# A minibinder on a NusG-like N-terminal domain

The binder covered a surface of strands, loops and the edge of a helix, where methionines, a tyrosine and other nonpolar residues lay among charged and polar ones. This surface belonged to the target, a NusG-like N-terminal domain-containing protein from Bacteroidaceae.

Target sequence: MEEIHWYALYVRMHHEKKTAEQFKALGVEHFLPVQEVVRQWSDRKKKMTVVVIPMLIFVHVTEKRRIELLKQIPSLSGTLMDRCTQRPAIIRQEEMERFMFMLDYSEESIHFSNESMKPGEDVIVIKGPLNGLVGQLVTLNGKTQITVRLEQLGYATVEMPVGFVQKLSANGK

Starting design, a 67-residue minibinder: EEPLRIFNFELGGEPFSVLARNVDDAFRKLEEEFGIKYTRDGNTAIVDYGEQGTYTLSLILVEEVKQ

This is the structural model for those sequences.
């Protein structure tokens, strides 16, 4: 039985949403990280769906299926590779779940970066729409942030009041 | 002639890597492989995502290909 993994696939520019629709039609489990944002235009607000990580889409498939999709769908342009092994990067299930949860429930803007970040303290969110999210608490530009790391790719952050989190104990309390 | 190298770019912090022989070749491969449309200035470029905004594409590191 082949194992199912989360892979990150590169998508040609501007084809992210269309590719996600093709995956849905094919019954492929996938995740396109998008966020609804409200932008201020001169005399009105405009609601937009923005792609959080340009030209990237995640799929939860076998290696065989990944290869088939790359051959079948012209908008796919490659697979994210692990820098150390030069094989397809496999995104850890727990990291992927935390990332999807963050994007599904966050009411604040989520920022993604691959910049180096000093590891923060492990915490769990106990208040607000992200209640239950496990991540790391860091300070960036004087603001408290909770972060979710995707080891092969980077990290996602969102502003989080200190009072909304609780330190995770080594004994699982 | 020129050996292939790994050209590591970032687009808004997101990593992109291509195998290319030089910087000009690397930018051409970004367009060919990923469909990226850019306005280039040296080792950086501006990528216009329409209403979503603009992103900076930057060459960060060039690495030798290892066996």
């Amino acid at each position: 039985m082949e194992e199912i993994h989360w892979y990150a696939l590169y998508v040609r520019m501007h084809h992210e949403k269309k590719t996600a629709e093709q995956f849905k039609a094919l019954g492929v489990e996938h995740f396109l990280p998008v966020q609804e944002v409200v932008r201020q235009w001169s005399d009105r607000k405009k609601k937009m769906t923005v792609v959080v990580i340009p030209m990237l889409i995640f799929v939860h498939v076998t290696e065989k299926r990944r290869i088939e999709l790359l051959k079948q769908i012209p908008s796919l342009s490659g697979t994210l590779m692990d820098r150390c092994t030069q094989r397809p990067a496999i995104i850890r299930q727990e990291e992927m779940e935390r990332f999807m949860f963050m994007l599904d429930y966050s009411e604040e803007s989520i920022h993604f970066s691959n910049e180096s970040m000093k590891p923060g303290e492990d915490v769990i969110v106990i208040k607000g729409p992200l209640n239950g999210l496990v991540g790391q608490l860091v300070t960036l530009n004087g603001k408290t942030q909770i972060t979710v790391r995707l080891e092969q790719l980077g990290y996602a952050t969102v502003e989080m009041p200190v009072g909304f989190v609780q330190k995770l104990s080594a004994n699982g309390k | 002639e020129e050996p292939l190298r790994i050209f590591n770019f970032e687009l808004g912090g997101e990593p992109f890597s291509v195998l290319a022989r030089n910087v000009d070749d690397a930018f051409r491969k970004l367009e060919e492989e990923f469909g990226i449309k850019y306005t280039r200035d040296g080792n950086t470029a501006i990528v216009d995502y329409g209403e979503q905004g603009t992103y900076t594409l930057s060459l960060i590191l060039v690495e030798e290909v290892k066996q």

Nothing here was measured: the structures were predicted, and each outcome came from comparing computed interfaces. Every mutant was made from the best design so far and judged against it, and its substitutions were kept only if it came out ahead.

## The loops and fourth strand

E51V came out behind the starting design in the prediction. From a binder loop, E51 had formed a salt bridge with target K46 and rested against target M48. Valine has neither the charge nor the reach for that bridge, which may explain the loss. The mutant could not be placed reliably on the target, so its own contacts were unknown.

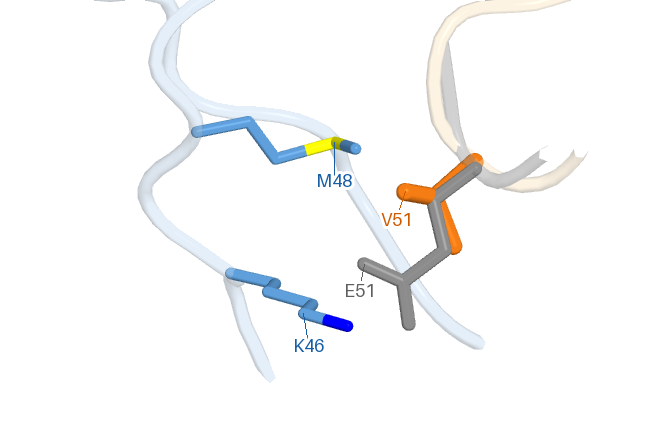
E51V overlaid on the earlier pose, with the old side chain gray, the new one orange and target K46 and M48 blue. Here and below, any dashes link polar atoms that lie close in one sampled model; the text counts only contacts that most of the models share.

G13K+E51P also fell behind, with no dependable binding geometry. The backbone of binder loop residue G13 had hydrogen-bonded to target N114. Lysine would narrow the shapes open to that loop, while proline at 51 would stiffen another and remove the charge facing target K46. Either could have been responsible.

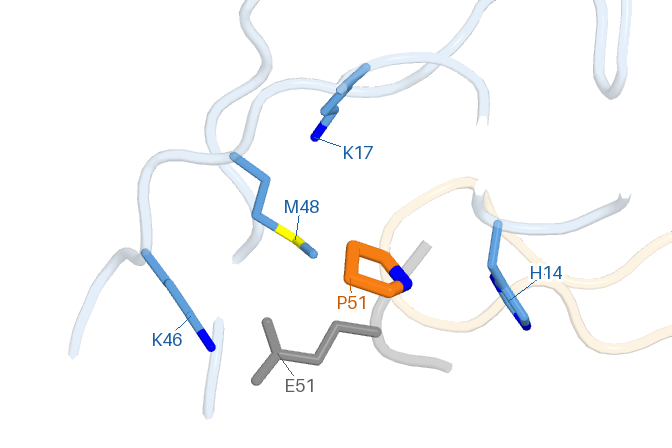
E51P overlaid on the earlier pose, near target H14, K17, K46 and M48.

The prediction put G12L+Y49E behind the start. Binder G12 had only grazed target F112, but Y49, on the fourth strand, had nestled among target M13, H14, E16, P54 and M55 and hydrogen-bonded to E16. Glutamate would remove the broad ring and bring a like charge toward target E16. That is a plausible cost, although the complex was uncertain and G12L was never tested alone.

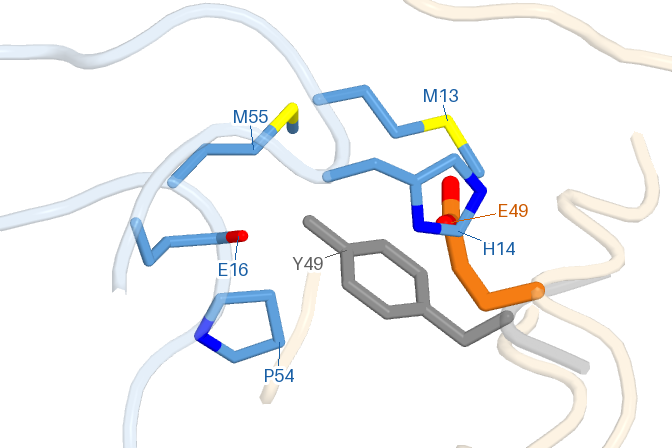
Y49E overlaid on the earlier pose, among target M13, H14, E16, P54 and M55.

## The helix and the sheet

F34K+D48F finished behind as well. On the binder helix, F34 had lain against target Y10 and S77 and shared a backbone hydrogen bond with target M13. Binder D48, on the fourth strand, had merely brushed target M13 and H14. A charged lysine probably replaces the ring poorly, but with paired substitutions and no trustworthy placement, the blame could not be divided.

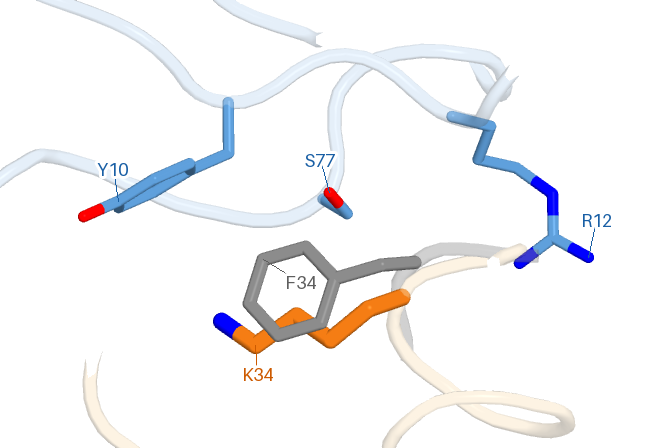
F34K overlaid on the earlier pose, beside target Y10, R12 and S77.

Q52H trailed the starting design. On the binder's fifth strand, Q52 had contacted target V50 and V51 and hydrogen-bonded to the V51 backbone. Histidine can also form hydrogen bonds, but its rigid ring may not reach where a flexible glutamine does. The modelled complex was too uncertain to check this.

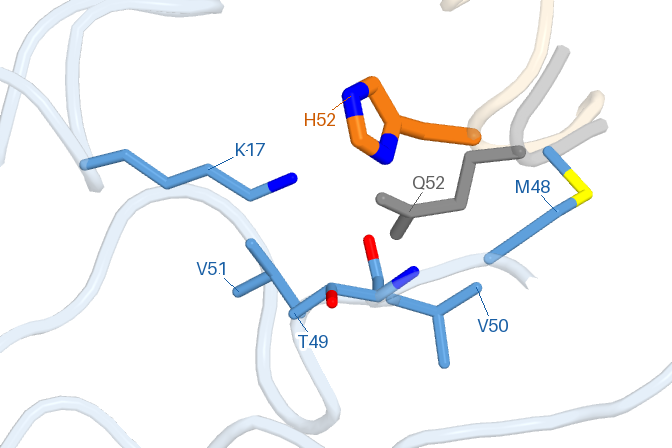
Q52H overlaid on the earlier pose, near target M48, T49, V50 and V51.

T39Q came out behind, and its position on the target was unresolved. Binder T39, on the third strand, had made no consistent contact with the target, so the contacts did not explain this result.

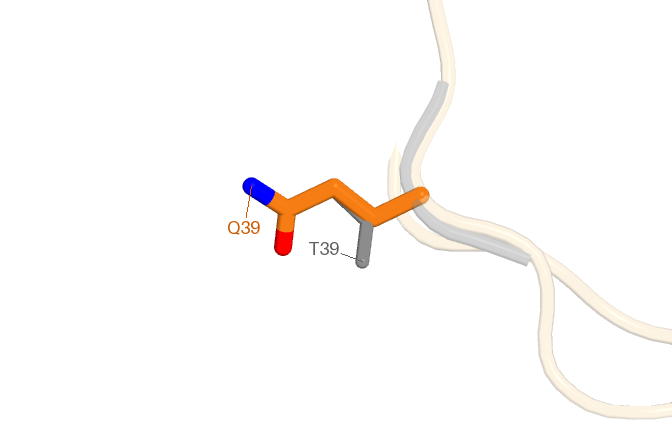
T39Q overlaid on the earlier pose, with no target residue close enough to draw.

With I6R+F34S, the design again landed behind. Binder I6, on the first strand, had no regular partner on the target, whereas serine at 34 removed the ring that had met target Y10 and S77. Lost packing is a reasonable guess, but no reliable complex emerged, and the arginine might also have disturbed the binder's fold.

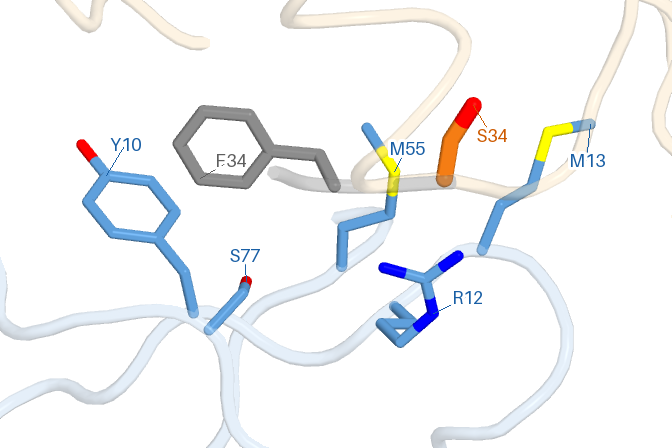
F34S overlaid on the earlier pose, among target Y10, R12, M13, M55 and S77.

F34P, on its own, ranked behind the start. Proline offers target Y10 no aromatic surface and tends to distort helices, so it might also have displaced the backbone that bonded to target M13. Without a credible placement, both remained inferences.

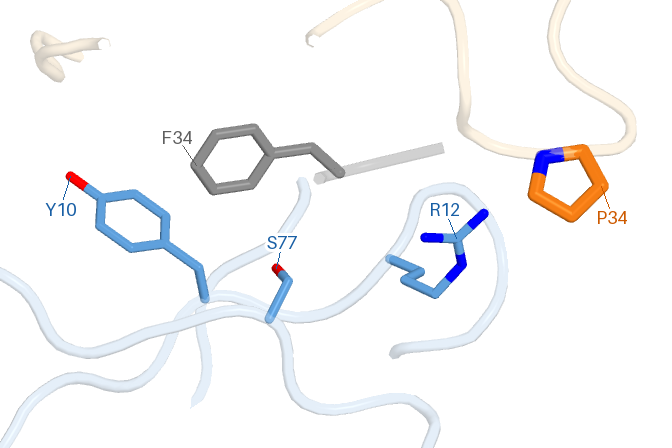
F34P overlaid on the earlier pose, beside target Y10, R12 and S77.

G35E likewise fell behind and gave no clear binding arrangement. Binder G35, just past the helix, had only skimmed target R12 and M13, so lost contacts explained little. Glycines at helix ends often adopt backbone angles that other residues tolerate poorly, which may have applied here.

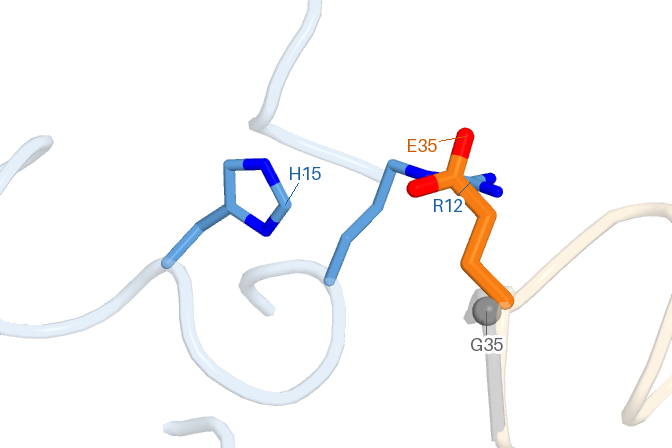
G35E overlaid on the earlier pose, near target R12 and H15.

## Around target F112 and Y10

G12N came out ahead in the prediction and became the best design so far. In the loop between the binder's first two strands, glycine had lightly touched target F112, while asparagine made no persistent target contact. The contacts did not account for the gain, though asparagine often suits tight turns.

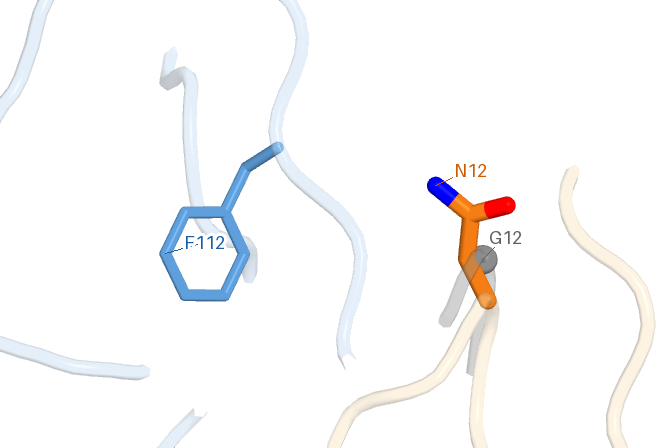
G12N shown with target F112.

F34L, added to the G12N design, came out far behind, and could not be placed with confidence. Leucine kept this helix position nonpolar but lacked the flat ring that had met target Y10 and S77. This suggested that the site needed phenylalanine's size or shape as well as its hydrophobicity.

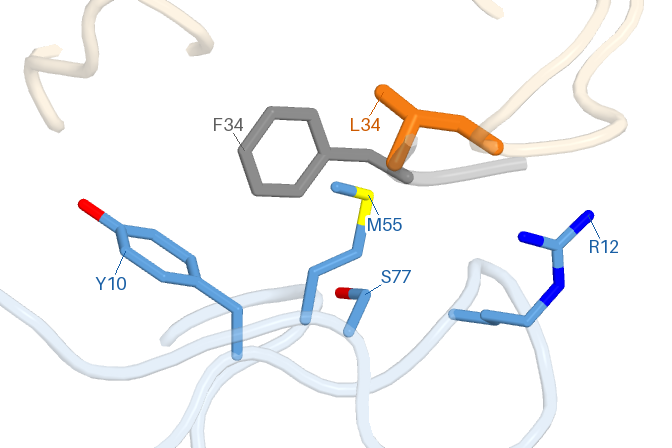
F34L overlaid on the earlier pose, beside target Y10, R12, M55 and S77.

E14L moved the design far ahead and was carried forward with G12N. On the binder's second strand, E14 had leaned on target L56, and leucine kept that contact while also reaching target Y10. A nonpolar side chain probably suited these neighbours better than a carboxylate, which is costly to shield from water. The gain came even though binder Y49 lost its contact with target M55.

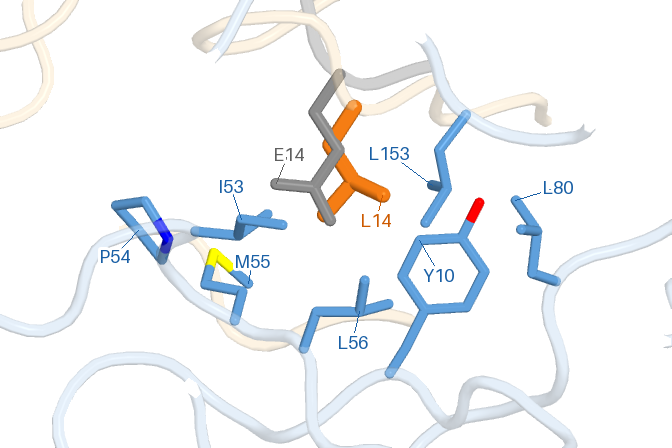
E14L among target Y10, I53, P54, M55, L56, L80 and L153.

## Around target P54 and M55

Y55V was predicted to fall behind G12N+E14L. On the binder's fifth strand, tyrosine had rested on target P54, and valine, probably too short, held no stable contact. Elsewhere, binder Y49 stopped packing against target E16 and binder E51 lost its salt bridge to target K46, although binder E33 gained a backbone hydrogen bond to target S77. The effect thus seemed to spread beyond the substituted position.

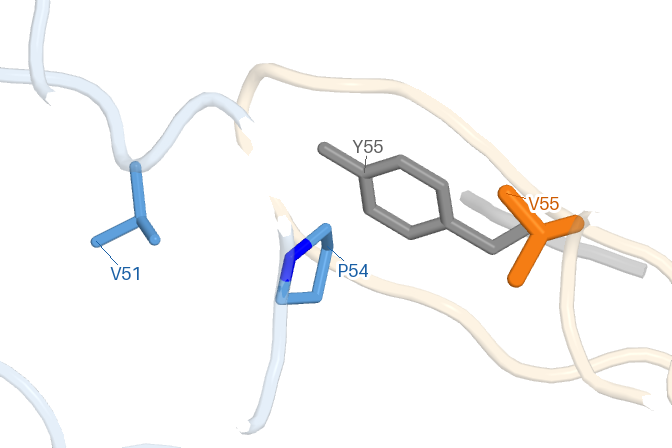
Y55V beside target V51 and P54.

G13Q+F34A also ended up behind. Binder Q13 kept the backbone hydrogen bond to target N114, added a bond to that residue's backbone and lay against target S113 and N114. Binder L11 also gained contact with target M55. Alanine at 34, however, gave up the packing against target Y10 and S77 and only brushed its surroundings. Losing the ring may have outweighed the additions, in line with the other F34 mutants, but G13Q was not tested separately.

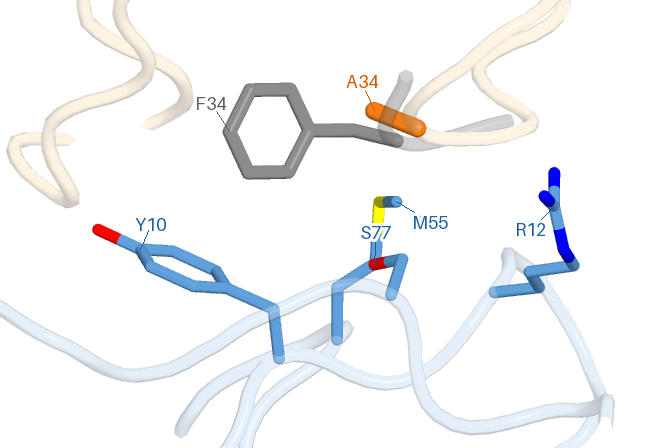
F34A among target Y10, R12, M55 and S77.

## Around target R12 and M13

E31H+E33K came out ahead, and both substitutions joined the best design so far. On the binder helix, position 31 made only glancing contact with target R12 before and after. E33 had grazed target R12 and S77, whereas K33 made a backbone hydrogen bond to R12. Such a bond does not require lysine, so a shift in the helix or the reduced negative charge may have helped. Neither substitution could be credited alone.

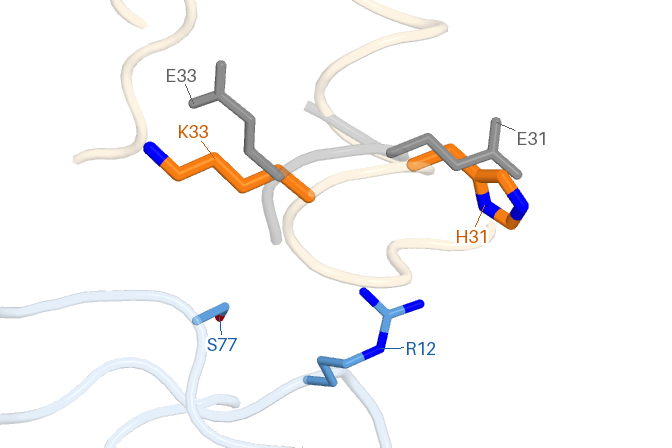
E31H+E33K near target R12 and S77.

K37E came out about level with the best design so far and was not kept. Both side chains at this binder loop position scarcely reached target M13, which may be why reversing the charge mattered so little. Binder E51 gained a contact with target W41, without evident benefit.

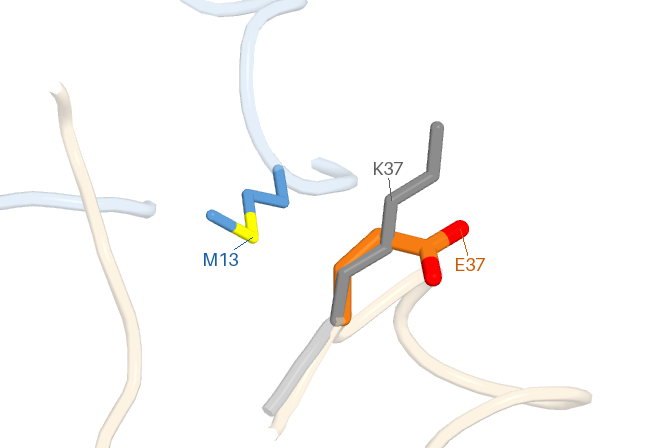
K37E near target M13.

## The interface as a whole

The best design overall carried G12N+E14L+E31H+E33K. It came out far ahead of the start, with a confidently predicted interface.

Final sequence: EEPLRIFNFELNGLPFSVLARNVDDAFRKLHEKFGIKYTRDGNTAIVDYGEQGTYTLSLILVEEVKQ

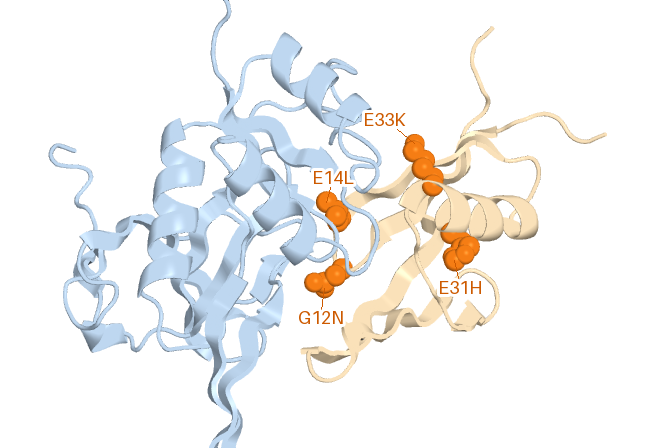
The final complex, with the target pale blue, the binder pale orange and side chains that differ from the start as orange spheres.

The predictions favored a nonpolar centre, with binder L14, F16, F34 and I36 covering the patch formed by target Y10, M55 and L56. Leucine was much preferred to glutamate at 14, and every mutant lacking phenylalanine at 34 fell behind. The favored design also kept tyrosines at 49 and 55 against target P54, with binder Y49 extending to target M13, H14 and E16.

Around that centre, the predictions favored glutamate at binder position 51 for target K46 and glutamine at 52 for the backbone of target V51. Backbone hydrogen bonds tied binder G13 to target N114, binder P15 to target Y10, and the helix to target R12 and M13. Asparagine at 12 and the H31 and K33 pair were preferred in the binder for less certain reasons.

On this evidence, a binder should avoid shrinking the aromatic side chains at the interface, placing charge against the nonpolar patch or removing the matched polar groups at 51 and 52. Positions with little target contact, such as binder G35 and T39, should not be assumed free to change.